The target was a tetratricopeptide repeat protein from Roseateles.

Target sequence: MEPGDYYMLGSLRMREAKLESAAQCFEHDIALASKTGTYYFLGSSAIRLADLMLRLNNPSRAKEVMALVDDETGEYIDGAGFRTKAVLLREAEEQLIHRPSAE

Starting antibody Fv, numbered sequentially along each chain: VH: EVQLVQSGAEVKKPGESLKISCKGSGYNFLAHPLSWVRQMPGKGLEWMGFIAPFYGITNYAPSFQGQVTISADKSISTAYLQWSSLKASDTAMYYCARLKSKYDQKSFDSWGQGTLVTVSS VL: DIQMTQSPSSLSASVGDRVTITCRASQSVGSDLAWYQQKPGKAPKLLIYAASNLQSGVPSRFSGSGSGTDFTLTISSLQPEDFATYYCQQLYSTPWTFGQGTKVEIK

The two are predicted to dock like this:
Amino acid sequence: MEPGDYYMLGSLRMREAKLESAAQCFEHDIALASKTGTYYFLGSSAIRLADLMLRLNNPSRAKEVMALVDDETGEYIDGAGFRTKAVLLREAEEQLIHRPSAE
Amino acid sequence: EVQLVQSGAEVKKPGESLKISCKGSGYNFLAHPLSWVRQMPGKGLEWMGFIAPFYGITNYAPSFQGQVTISADKSISTAYLQWSSLKASDTAMYYCARLKSKYDQKSFDSWGQGTLVTVSS
Amino acid sequence: DIQMTQSPSSLSASVGDRVTITCRASQSVGSDLAWYQQKPGKAPKLLIYAASNLQSGVPSRFSGSGSGTDFTLTISSLQPEDFATYYCQQLYSTPWTFGQGTKVEIK
Repeated sequence: MEPGDYYMLGSLRMREAKLESAAQCFEHDIALASKTGTYYFLGSSAIRLADLMLRLNNPSRAKEVMALVDDETGEYIDGAGFRTKAVLLREAEEQLIHRPSAE
Repeated sequence: EVQLVQSGAEVKKPGESLKISCKGSGYNFLAHPLSWVRQMPGKGLEWMGFIAPFYGITNYAPSFQGQVTISADKSISTAYLQWSSLKASDTAMYYCARLKSKYDQKSFDSWGQGTLVTVSS
Repeated sequence: DIQMTQSPSSLSASVGDRVTITCRASQSVGSDLAWYQQKPGKAPKLLIYAASNLQSGVPSRFSGSGSGTDFTLTISSLQPEDFATYYCQQLYSTPWTFGQGTKVEIK
């Protein structure tokens, strides 16, 4: 498996609504990029993982993963800007603000 | 502005331990691998390995695997190079360098000033 | 592991000369090759990335060419500040090996 292969597999698992499996794929892609130093898909996998963490009610993890996304780590594949780092951070903060306190 | 600031020169004896540091600033430390490069006196550059700080994943050149430890403290944007038992042959200049990897274009675009390590009886 | 062999190991040249340094990889590295300049007692400085792209702030007399296994760094008109040691490095696959260096000296 090369960097980007798990990104493609994770995207397939999202289309299949297998959210936890998709998250594992994006985590593996980031780990493989880290192991090889080949960061072409790093930003894309991080954005997808962050978006998925928001869908899974884990806004803290979403924020953590988005630390990997900046102007110097490459572009995410969406390219269009609809799910930019800024949008995902804002949504993560909104989830944290509206999260009920522990009982 | 990207800056890599290394710890000061060291004079050690064989068998002693040592940990030198490289502090990054002006960039996203978590998102860029940080490498260590050795230059023995009068010799060329040797890539020793890198750390990818987000997961703490390391990649060592085969000749340095098991000889040094590369680590990082994400909370202070600092990477480390460590020996458990120094040898005289460890006498060298040690540089840290960050990887700029945008798309598939990789380079060491920023370097620390170097840490001279002298190991002598 | 990919070995990088530079030629020549050293050269003497005069100010104004055109200088050519070559770097050969033991197997294809695509365009994942960088060139660095190092002066005595100083850290290396990036000159060229991705085989042919000039790093910001580097004078235009420096250029790089090649892909695959054969790469060239050219200094079109050597200046006094260009007397240094030059290194190529492949960043295609780990270990990210350097060439042995080319020392450019004043004639």

All structures here were computed, and every verdict on binding is a prediction from a modelled interface, not a measurement.

The first design applied VH A52G+K102T to the starting antibody, our initial template. VH A52 rested against target S34, while VH K102 only grazed target D71 and E72. The modelled interaction got much weaker, and the antibody could not be placed reliably. Glycine removes a methyl group and can loosen a loop, and threonine gives up a positive charge near acidic residues, so either could have contributed.

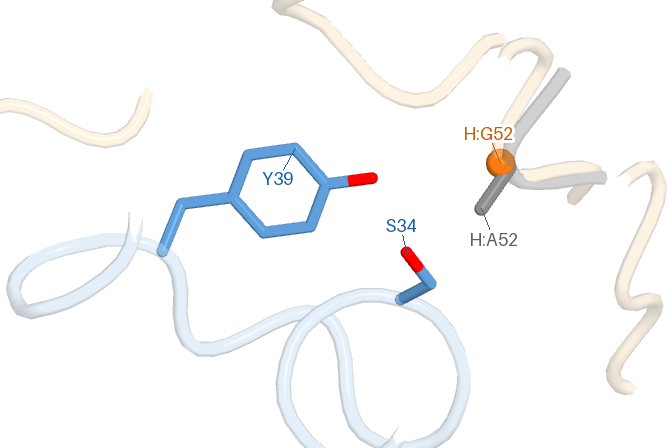
VH A52G beside target S34 and Y39, with the old side chain in gray, the new in orange and target residues in blue. Each close-up shows one of several predicted models, with close polar atoms joined by dashes; the description keeps to bonds found in a majority of the models.

Next came VH A31S, in CDR-H1, where the alanine lay against target L68. This design scored below the template and had no dependable pose. A hydroxyl may have been an awkward neighbour for leucine, though no contacts were available to confirm that.

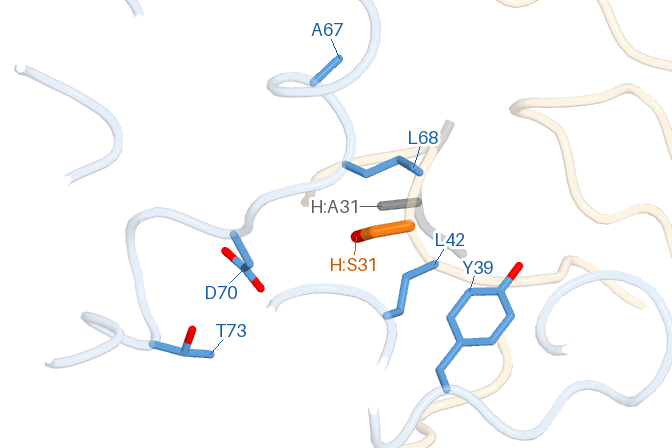
VH A31S among target Y39, L42, L68 and D70.

VH F54Q replaced a CDR-H2 ring that lay across target E64, V65 and L68. It was a far poorer predicted binder, with an uncertain position on the target. Valine and leucine offer a greasy helical surface, which a flexible, polar glutamine probably covered less well than phenylalanine.

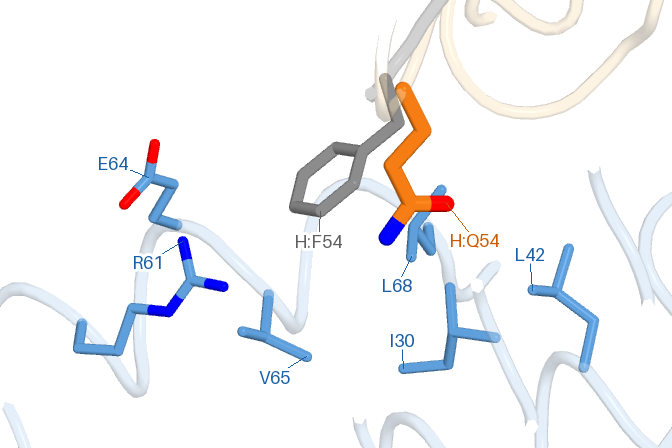
VH F54Q, laid onto the earlier design's pose, with target E64, V65 and L68.

VH A52T returned to the alanine touching target S34. The design scored far below the template, and no trustworthy pose emerged. Threonine branches right next to the backbone, and may have been too wide for this spot.

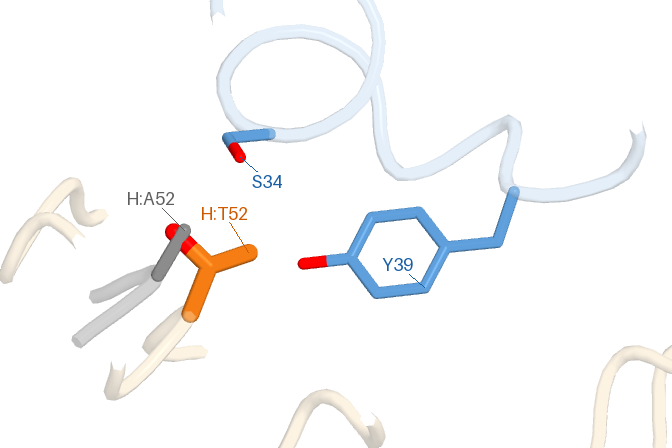
VH A52T next to target S34 and Y39.

VH A52S changed the same alanine against target S34. The modelled interaction got much stronger, and this became the template. The serine stayed against S34 and hydrogen-bonded to both its backbone and target Y39. Elsewhere, VH S101 gained a hydrogen bond to the Y39 backbone, while VH F50 lost touch with S34. The site seemed to suit a hydroxyl, provided it came without threonine's extra methyl.

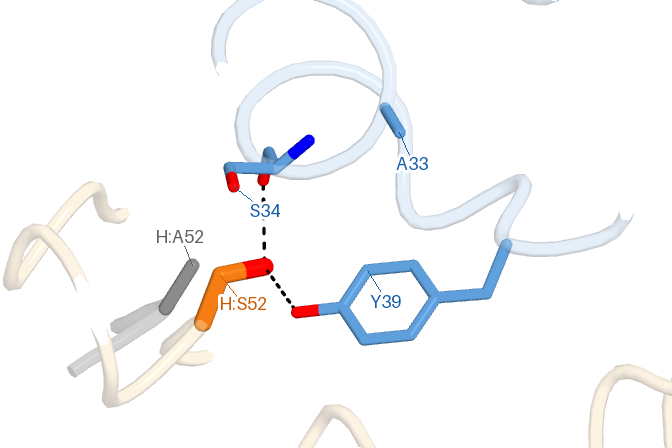
VH A52S with target A33, S34 and Y39.

In CDR-H3, VH D104S altered an aspartate that only brushed target T38 and Y40. The design scored about level with the template, which was kept. The serine settled against Y40, and VH H32 gained a hydrogen bond to target E72. However, VH S101 lost its hold on target Y39, and VH Y103 came away from Y40. Gains and losses may simply have cancelled.

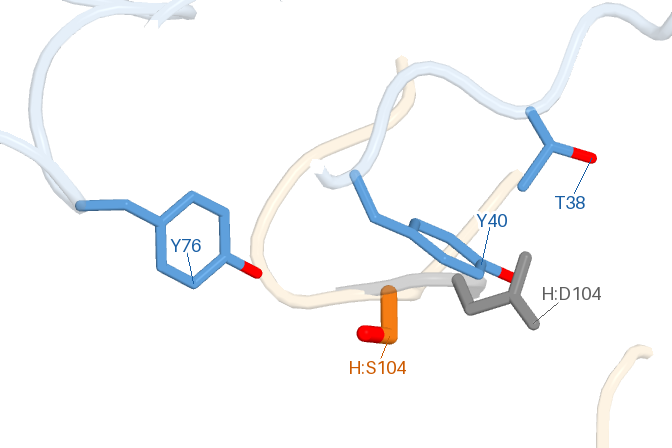
VH D104S near target T38, Y40 and Y76.

The next design combined VH A31S+VL W96F. In this template, VH A31 was only in faint contact with target Y39, L42, L68 and D70, and VL W96 leaned on target G37. The pair made a better predicted binder and was carried forward. VH S31 hydrogen-bonded to target D70, the smaller VL F96 just skimmed target T36, and VH K106 gained a hydrogen bond to target T38, although some packing elsewhere was lost.

The new polar contacts plausibly helped, but neither mutation could be credited alone. Recall that VH A31S had scored below the starting antibody. Its effect may depend on the serine at VH 52 or on its VL partner, or the VL mutation may have supplied the gain.

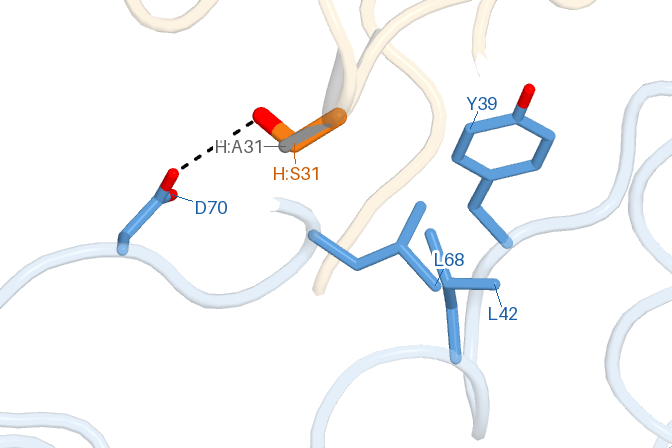
VH A31S with target Y39, L42, L68 and D70.

With VH F54P+Y103E, two aromatic residues changed together. VH F54 had covered target E64 and L68, whereas VH Y103 hardly reached target Y40. The modelled interaction became much weaker. Proline kept only the L68 contact, glutamate remained marginal at Y40, and the backbone hydrogen bond from VH T58 to target K35 disappeared. Losing the ring at VH 54 fitted the glutamine result, though an added negative charge near an acidic target could also have hurt.

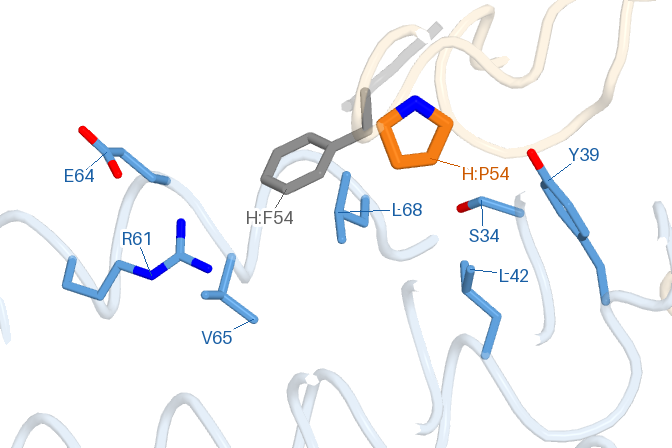
VH F54P with target E64, V65, L68 and their neighbours.

VH P33V changed a CDR-H1 proline seated against target G37 and Y39. This design fell far below the template in score. Valine kept only the Y39 contact. Several polar links also went: VH T58 to target K35, VH S101 to the target G37 backbone, and the salt bridge from VH K102 to target D70. A branched side chain here may have nudged the neighbouring loops out of position.

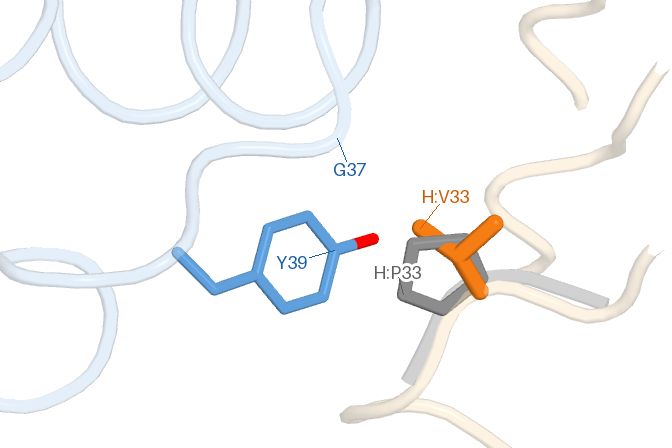
VH P33V against target G37 and Y39.

Then came VH F50L+K106R. VH F50 lay along target K35, T36 and G37, and VH K106 hydrogen-bonded to target T38 while resting on Y40. The result was a much poorer predicted binder whose placement was unresolved. Leucine lacks a flat face to lay on that stretch, and arginine keeps the charge but has a broader tip. Either might have spoiled the fit.

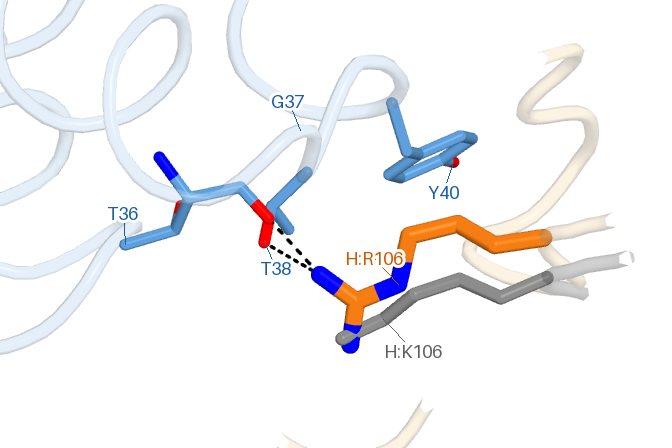
VH K106R near target T36, G37, T38 and Y40.

VH P33M put a long, flexible side chain where proline met target G37 and Y39. The modelled interaction weakened sharply, and no reliable pose was found. Taken with valine, this suggested little spare room against the target loop.

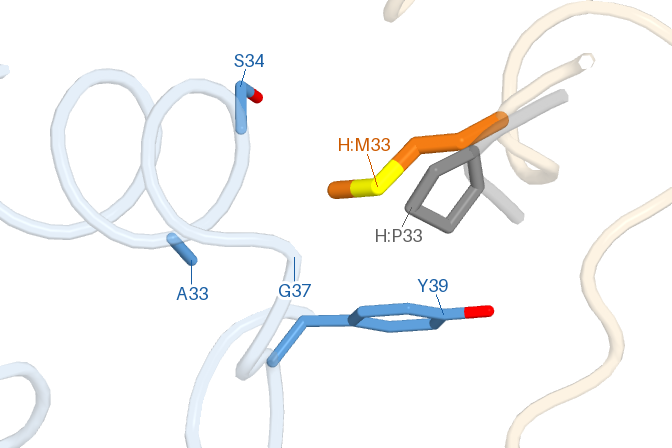
VH P33M with target S34, G37 and Y39.

VH N28K+Y55L changed residues at opposite ends of the site. VH N28 hydrogen-bonded to target D70 and the A67 backbone. VH Y55 hydrogen-bonded to target E27 and R61 and touched I30. Predicted binding was essentially unchanged, so the template stayed.

The lysine lay against target V69 and D70 and formed a salt bridge with D71, but also approached the like-charged target K85. The leucine nestled against target I30 and A31. Hydrogen bonds from VH S31 and T58 were lost as well. New packing and charge pairing apparently offset the missing bonds, though one mutation could have masked the other.

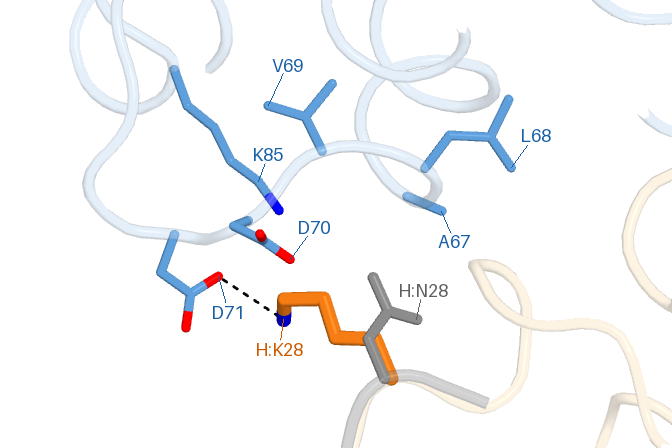
VH N28K with target A67, V69, D70, D71 and K85.

In VH S52T+F54D, the serine being replaced hydrogen-bonded to target Y39 and the S34 backbone, and the phenylalanine rested on target E64 and L68. The design scored far below the template and could not be positioned with confidence. Both mutations were suspect: threonine had already fared badly at VH 52, and aspartate would bring a negative charge toward E64 while uncovering L68.

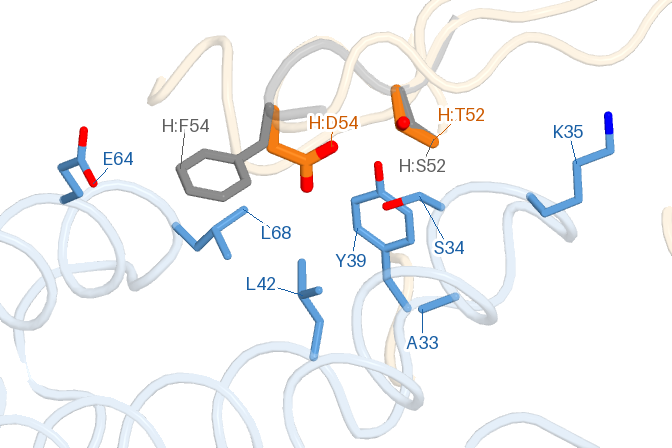
VH S52T+F54D, laid onto the earlier design's pose, with target S34, Y39, E64 and L68.

VH D104Y revisited the aspartate that made only glancing contact with target Y40. The modelled interaction got stronger, and the design became the template. The tyrosine lay against both target Y40 and F41, with no other contact changes noted. Since serine had made no difference here in an earlier template, the gain probably came from a large ring meeting an aromatic patch, more than from removing the charge.

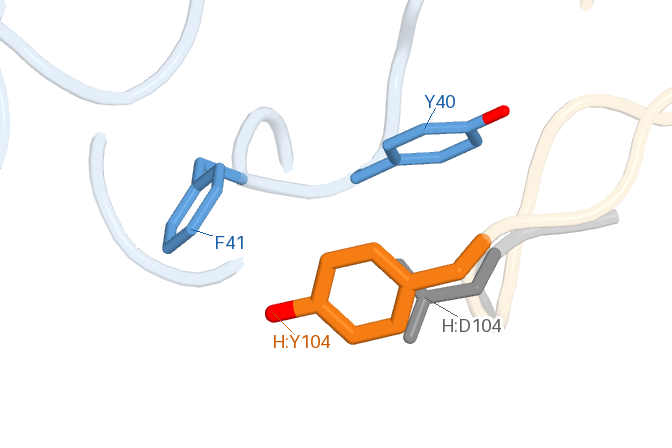
VH D104Y beside target Y40 and F41.

VH S101I replaced a CDR-H3 serine that hydrogen-bonded to the backbone of target G37 and Y39. This was a far poorer predicted binder. Isoleucine touched the same residues, but its side chain could not hydrogen-bond. VH K102 lost its salt bridge to target D70, VH Y104 left F41, and VH K106 lost its bond to T38. The small serine probably anchored the loop, and new contacts with target A31 did not compensate.

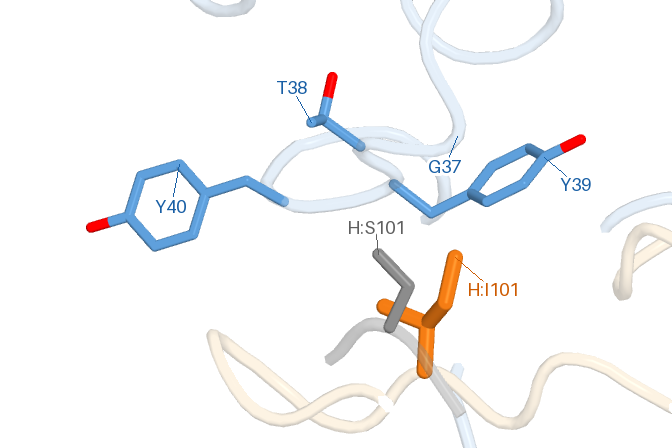
VH S101I along target G37, T38, Y39 and Y40.

VH P33A shortened the proline that sat on target G37 and Y39. The design scored about the same as the template and was not adopted. Alanine retained only a light touch on Y39. Compactness therefore seemed to matter more than the proline ring itself, since alanine was tolerated where valine and methionine were not.

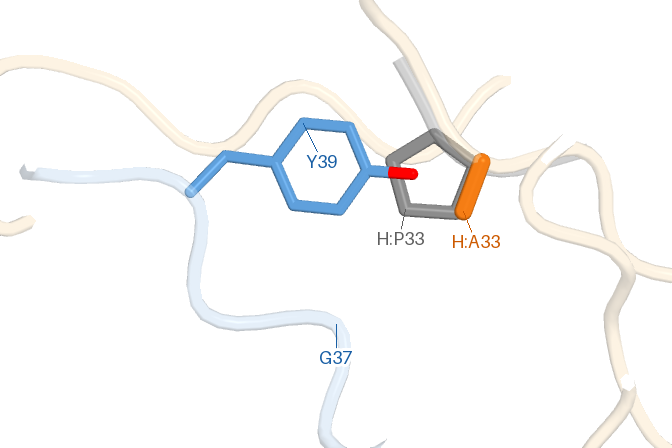
VH P33A near target G37 and Y39.

VH S52N exchanged the serine bonded to target Y39 and the S34 backbone for another polar residue. The modelled interaction got far weaker. Asparagine still hydrogen-bonded to S34 and Y39, but the bond to S34 no longer involved its backbone. Nearby, VH F54 lost target V65, VH Y55 lost its bond to R61, and VH T58 lost its bond to K35. The larger amide likely displaced CDR-H2, so polarity alone was not enough.

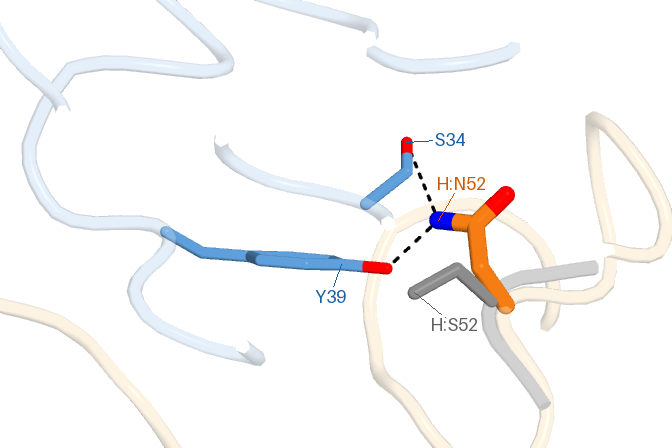
VH S52N with target S34 and Y39.

VH S52R+Y104V changed that same serine, bonded to target S34 and Y39, along with the tyrosine lying on target Y40 and F41. It scored far below the template, with no credible pose. Arginine was probably too large for VH 52 and valine too short to span the aromatic patch, but their effects could not be separated.

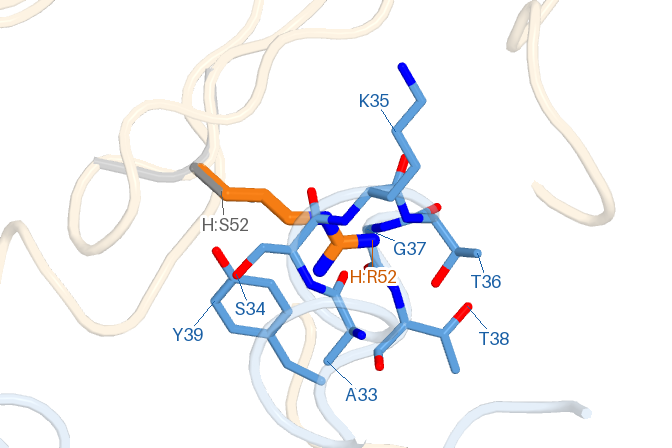
VH S52R, laid onto the earlier design's pose, with target residues A33 through Y39.

The best design overall was the one completed by VH D104Y, carrying VH A31S+A52S+D104Y and VL W96F. It was a far better predicted binder than the starting antibody, and its interface was modelled with confidence.

Final sequence: VH: EVQLVQSGAEVKKPGESLKISCKGSGYNFLSHPLSWVRQMPGKGLEWMGFISPFYGITNYAPSFQGQVTISADKSISTAYLQWSSLKASDTAMYYCARLKSKYYQKSFDSWGQGTLVTVSS VL: DIQMTQSPSSLSASVGDRVTITCRASQSVGSDLAWYQQKPGKAPKLLIYAASNLQSGVPSRFSGSGSGTDFTLTISSLQPEDFATYYCQQLYSTPFTFGQGTKVEIK

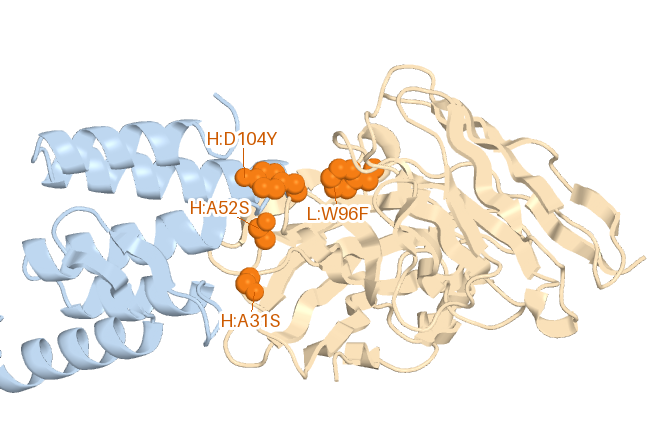
The final complex, with the target in pale blue, the binder in pale orange and side chains that differ from the start as orange spheres.

So what did this target want? The predictions favored small, precise hydrogen-bonding residues against its stretch from S34 to Y39: serine at VH 52 for S34 and Y39, and serine at VH 101 for the G37 and Y39 backbone. Beside them, VH 33 needed to stay compact, as proline or alanine.

Around this centre, they favored aromatic rings: phenylalanine at VH 54 over target E64, V65 and L68, and tyrosine at VH 104 over Y40 and F41. The best model also had VH F50 along target K35 to G37, VH K106 bonded to T38, and VH N28, S31 and K102 engaging D70, though their individual worth in that model was not established. VH 28 and 55 tolerated a joint change.

The predictions argued against glycine-rich loosening only indirectly, through one paired mutation. Their clearer warnings were against branched or larger side chains at VH 33, 52 and 101, and against giving up the hydrophobic ring at VH 54.